An antibody Fv against a steroid delta-isomerase

A surface that mixes nonpolar side chains with polar groups poses a double problem: a partner must cover the former while compensating the latter for the water they lose. This site on the steroid delta-isomerase of Nocardioides was such a surface, spread over helices, strands and loops. All structures and binding effects described here were computed, and none was measured.

The target sequence: MGASRETILETIQKYVDLVATGSSADVVALYADGATLEDPVGSDVLTTREQIASFYGTLDGLEQSGRLLFARVAGNEAAFSFELATKAGDQTFTLAPIDVMTFDDDGRITSMRAFWSGEDMAVS

The starting Fv: VH: EVQLLESGGGLVQPGGSLRLSCAASGFSFKLALMAWVRQAPGKGLEWVSRINAVADIIHYADSVKGRFTISRDNSKNTLYLQMNSLRAEDTAVYYCAGIVPYYNDYGRLIIPEAFNHWGQGTLVTVSS VL: DIQMTQSPSSLSASVGDRVTITCRASQSVKNKLAWYQQKPGKAPKLLIYKASNLHTGVPSRFSGSGSGTEFSLTISGLQPDDFATYYCQQTYGDSWTFGQGTKVEIK

Residues were numbered sequentially along each chain, without an antibody numbering scheme. Each round edited the best design so far, called the parent, and was compared with it.

Round 1 made VH A53N in CDR-H2, where alanine formed a backbone hydrogen bond to target Q91 and lay against V123. The variant was expected to be a weaker binder and was dropped. Asparagine hydrogen-bonded to Q91 and the backbone of V123, but neighboring contacts shifted, with VH L33 and N52 losing their packing on Q91. That rearrangement may have outweighed the gains.

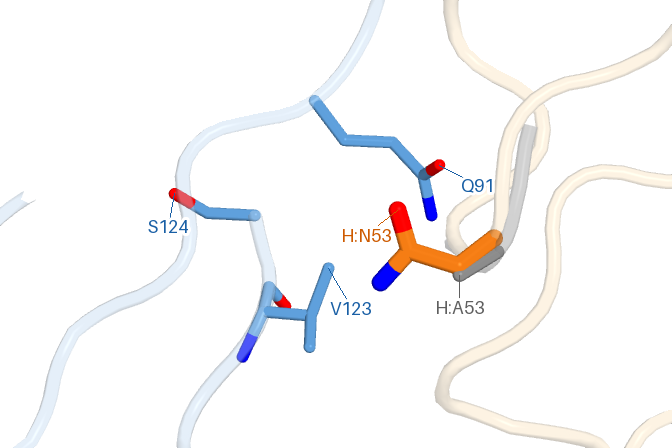
VH A53N, with the old side chain in gray, the new one in orange and target Q91, V123 and S124 in blue. Dashes in these pictures mark polar contacts in a single prediction; the text counts only contacts that most of the models share.

Round 2 tried VH L33F, enlarging a CDR-H1 leucine that rested on target Q91. The edit was predicted to be harmful, and leucine stayed. The ring reached only the same glutamine, so it apparently added bulk without finding a new partner.

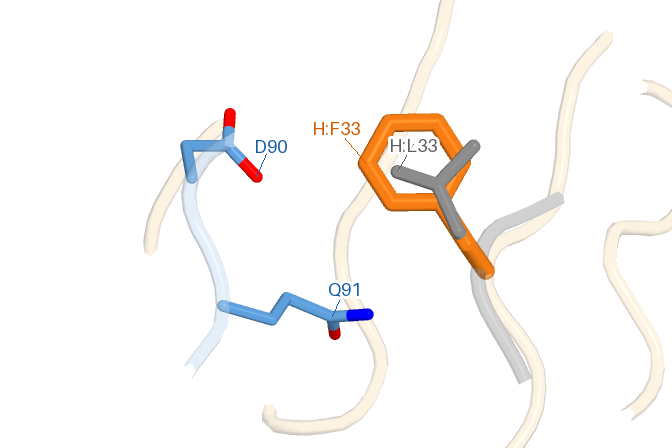
VH L33F beside target D90 and Q91.

In round 3, VH L31F altered another CDR-H1 leucine, this one touching target M121 and V123. It was expected to help and entered the parent. Phenylalanine kept those contacts, reached target F93 and A122, and made a backbone hydrogen bond to Q91. VH L33 and N52 also gained contacts with target D90. The ring probably covered a nonpolar patch that leucine only partly spanned.

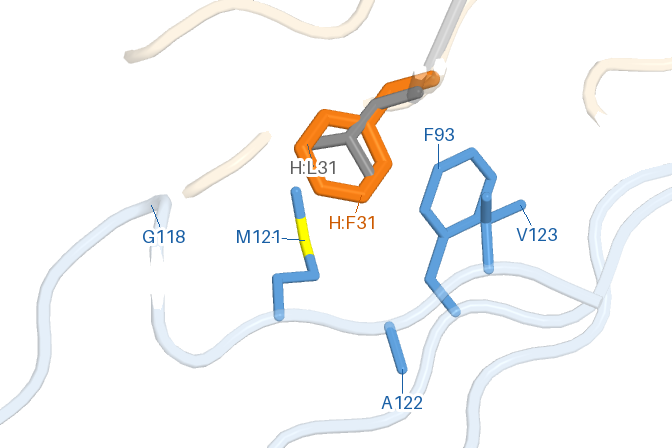
VH L31F with target F93, M121, A122 and V123.

Round 4 moved to CDR-H3 with VH R108L. The arginine lay along target F55, T58 and L59 and hydrogen-bonded to T58. Replacing it was expected to hurt, so the parent stood. Leucine preserved the packing but could not supply the hydrogen bond, and VH I110 also lost T58. Nonpolar contact alone seemed insufficient here.

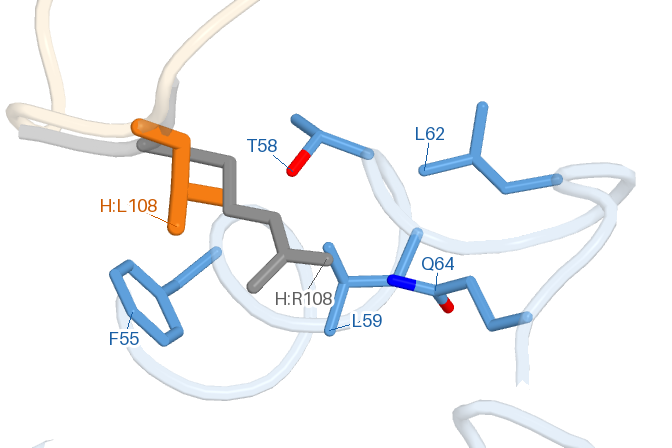
VH R108L with target F55, T58 and L59.

Round 5 paired VH I57V, at a CDR-H2 residue touching target D90, with VH Y106G, at a CDR-H3 tyrosine lying on target Q51, S54 and F55. The result was expected to be a much weaker binder and was discarded. Valine still met D90, whereas glycine only grazed F55, and VH F31 lost its hydrogen bond to target Q91. Uncovering the helix was the likelier cause, although the edits were not tested apart.

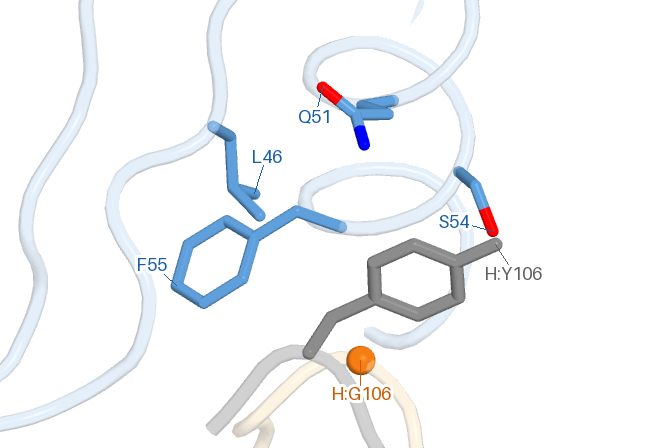
VH Y106G with target L46, Q51, S54 and F55.

In round 6, VH Y103F removed the hydroxyl from a CDR-H3 ring set against target W116. This was predicted to be helpful and was kept. The contacts were unchanged and did not explain the gain; possibly the hydroxyl had been costly to shield from water.

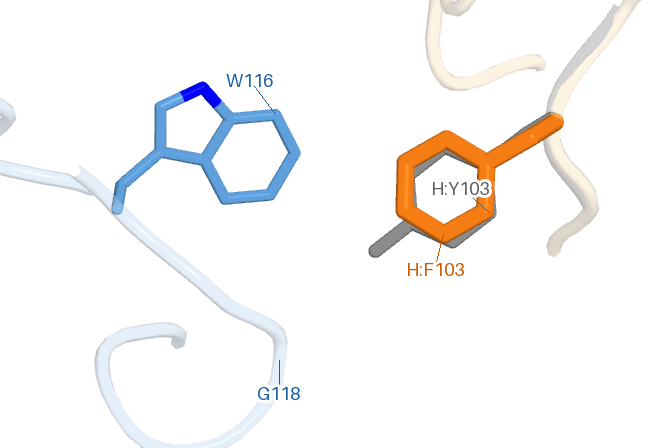
VH Y103F beside target W116 and G118.

Round 7 made VL G93S in CDR-L3, where glycine had no lasting contact with the target. The edit was expected to hurt and was left behind. Serine found no partner either, while VH L33 and N52 lost their contacts with target D90. An indirect effect on loop shape was plausible but unproven.

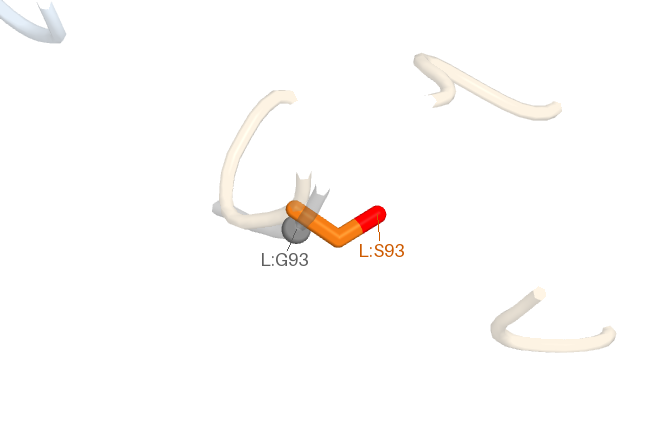
VL G93S, with no target residue near enough to be drawn.

Round 8 combined VH A53P and Y106N. Alanine had engaged target Q91 and V123, and tyrosine covered target L46, Q51, S54 and F55. The pair was predicted to be very harmful, and neither was kept. Proline touched Q91 and V123 but lost the backbone hydrogen bond, consistent with its lack of an amide hydrogen. Asparagine merely brushed target D39 and S54. Either loss could have contributed, despite new contacts between VH I99 and target Q91.

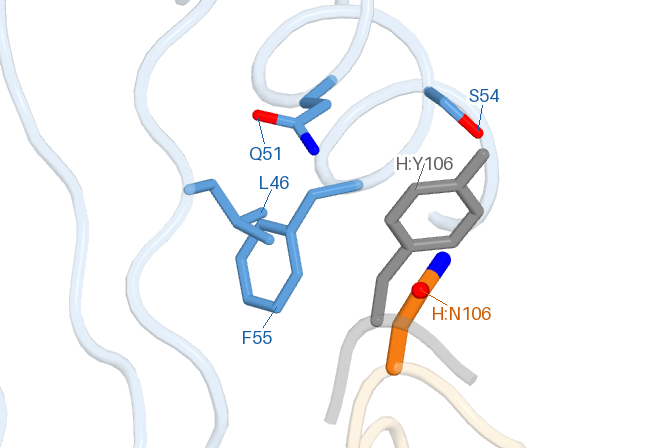
VH Y106N with target L46, Q51, S54 and F55.

Round 9 tried VH F31L, restoring leucine where the ring spanned target F93, M121, A122 and V123. The revertant was expected to be a weaker binder, so phenylalanine remained. Leucine reached only M121 and V123, and the backbone hydrogen bond to target Q91 disappeared. Added packing by VH F103 and L109 apparently did not compensate, supporting the reading of round 3.

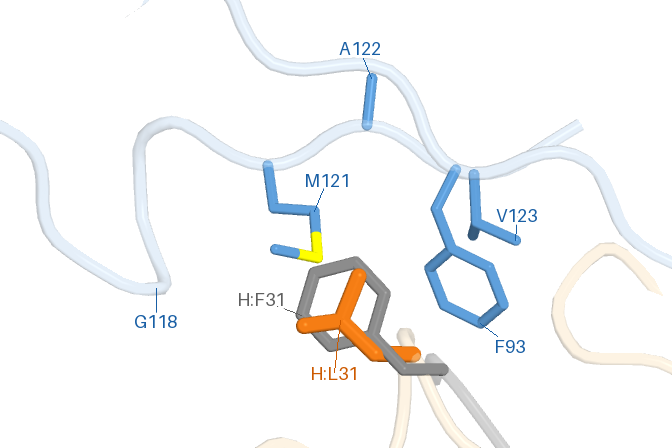
VH F31L with target F93, M121, A122 and V123.

Round 10 joined VH Y106H, at the tyrosine over target L46, Q51, S54 and F55, with VH I110E, at a CDR-H3 isoleucine against target T58. Together they were expected to hurt greatly, and the parent was retained. Histidine hydrogen-bonded to S54 and kept F55 but gave up L46 and Q51. Glutamate scarcely met T58, and VH R108 lost its hold on that threonine. Both edits probably loosened the fit along the helix, in unknown proportions.

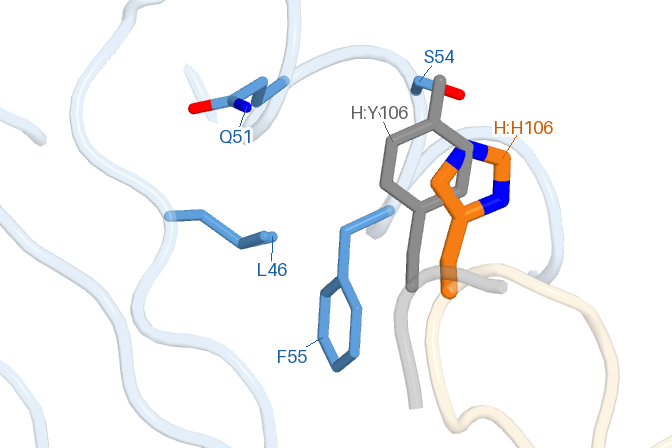
VH Y106H with target L46, Q51, S54 and F55.

Round 11 made VH L109E and E113N in CDR-H3. Leucine had rested on target M121, while glutamate touched target A88 and hydrogen-bonded to the backbone of G89. This design was expected to be a far weaker binder and was set aside. VH E109 still met M121, but VH N113 made no persistent contact. A charge against methionine, the lost loop contacts, or both may have been responsible.

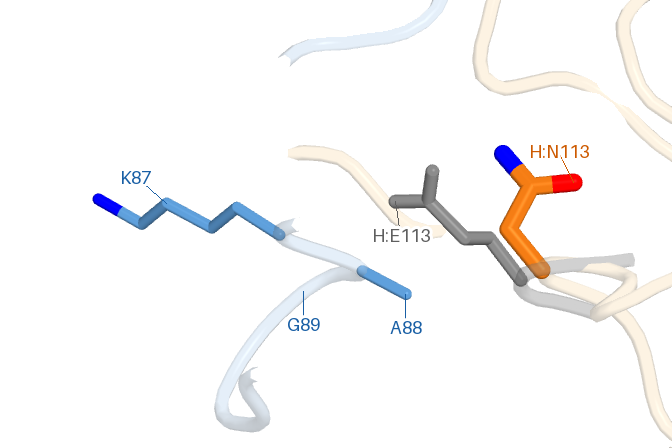
VH E113N with target K87, A88 and G89.

Round 12 changed CDR-H2 through VH R50Y and V54A. Arginine formed a salt bridge with target D90, and valine lay against target V123 and S124. The combination was predicted to be severely harmful and was not adopted. Tyrosine offered D90 only a neutral hydrogen bond, alanine fell out of contact, and VH L33 and N52 lost their D90 contacts. Lost charge pairing and lost packing were both plausible causes.

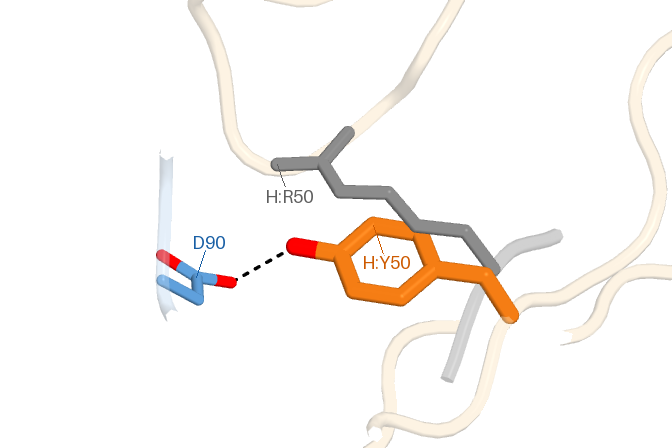
VH R50Y beside target D90.

Round 13 paired VH P101L and Y106L in CDR-H3. Proline touched target F93, and tyrosine covered target L46, Q51, S54 and F55. The variant was expected to be a stronger binder and became the parent. VH L101 reached target M121 as well as F93, and VH L106 kept all of tyrosine's partners except Q51. VH F103 gained target P40 and VH L109 gained target W116, although VH I111 lost target A88. Broader nonpolar packing probably explained the gain, but neither edit could be credited alone.

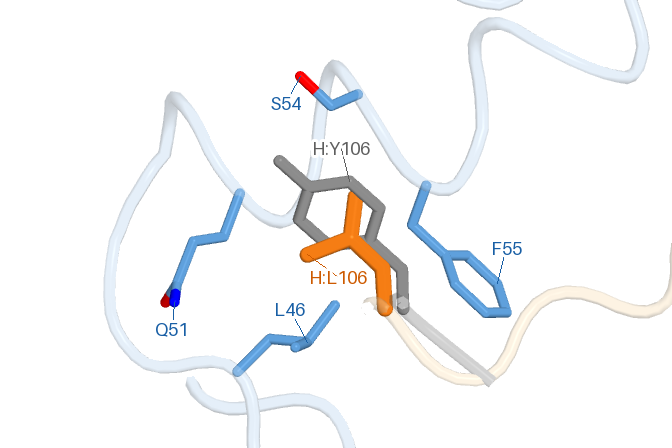
VH Y106L with target L46, Q51, S54 and F55.

Round 14 combined VH L106K, at the leucine on target L46, S54 and F55, with VL W96N, at a CDR-L3 tryptophan that skimmed target D90. They were expected to hurt badly and were dropped. Neither new residue held a contact, and VH L33, F103 and I110 each lost some packing. Lysine's charge probably suited its largely nonpolar patch poorly, though removing tryptophan may also have unsettled nearby loops.

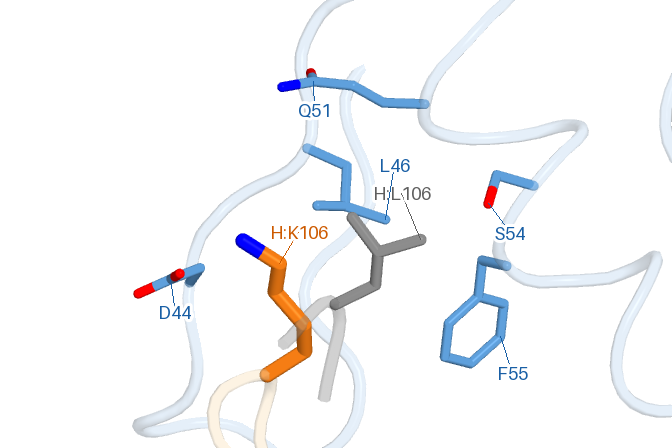
VH L106K with target D44, L46, Q51, S54 and F55.

Round 15 made VH F31V, at the ring lying across target F93, M121, A122 and V123. The edit was predicted to be harmful, leaving the parent unchanged. Valine touched only V123, and VH L33, N52 and V54 also lost contacts. Like leucine, it seemed too small for this patch.

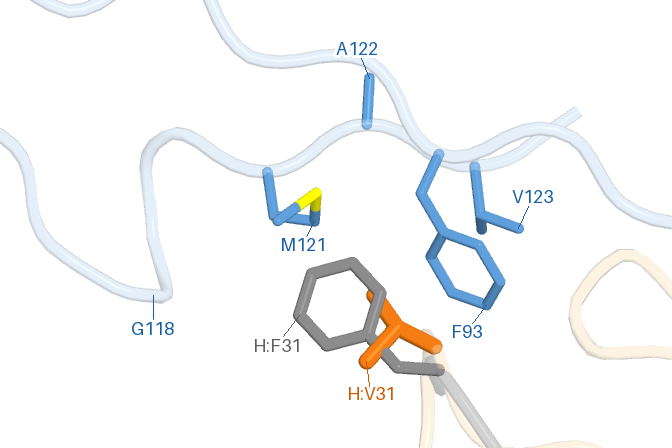
VH F31V with target F93, M121, A122 and V123.

The best design came from round 13 and carried VH L31F, P101L, Y103F and Y106L, with VL unchanged. Its interface was modelled with confidence, and it was expected to be a much stronger binder than the starting Fv.

Its sequence: VH: EVQLLESGGGLVQPGGSLRLSCAASGFSFKFALMAWVRQAPGKGLEWVSRINAVADIIHYADSVKGRFTISRDNSKNTLYLQMNSLRAEDTAVYYCAGIVLYFNDLGRLIIPEAFNHWGQGTLVTVSS VL: DIQMTQSPSSLSASVGDRVTITCRASQSVKNKLAWYQQKPGKAPKLLIYKASNLHTGVPSRFSGSGSGTEFSLTISGLQPDDFATYYCQQTYGDSWTFGQGTKVEIK

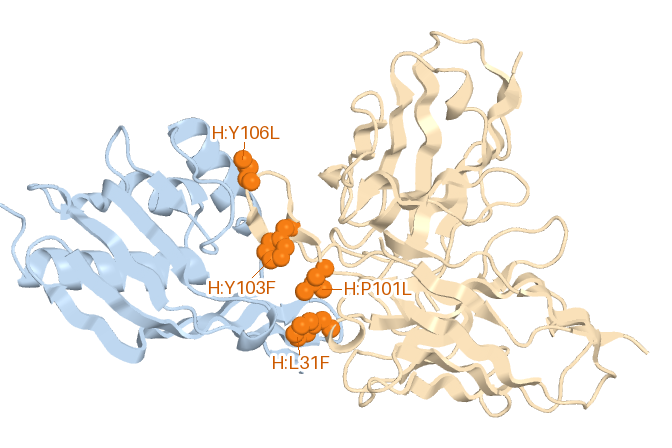
The final complex, with the target in pale blue, the Fv in pale orange and the side chains that differ from the start as orange spheres.

The predictions favored an interface carried by VH, with broad nonpolar coverage. Phenylalanine was preferred at VH 31, over target F93 and M121 to V123, and at VH 103, against target W116. Leucines at VH 101 and 106 were favored as a pair, the first on target F93 and M121 and the second on target L46, S54 and F55. The predictions also favored keeping the polar contacts of VH R108 with target T58 and of the VH A53 backbone with target Q91. Less directly, paired edits supported keeping the salt bridge from VH R50 to target D90, VH E113 beside target A88, and nonpolar side chains at VH 54, 109 and 110.

The changes to avoid, by the same predictions, were smaller side chains at VH 31, phenylalanine at VH 33, asparagine at VH 53, leucine at VH 108 and serine at VL 93. Every design with glycine or a polar or charged replacement at VH 106 was expected to be a much weaker binder. Each carried a second edit, but together they suggested that the patch around target F55 called for a substantial hydrophobic side chain.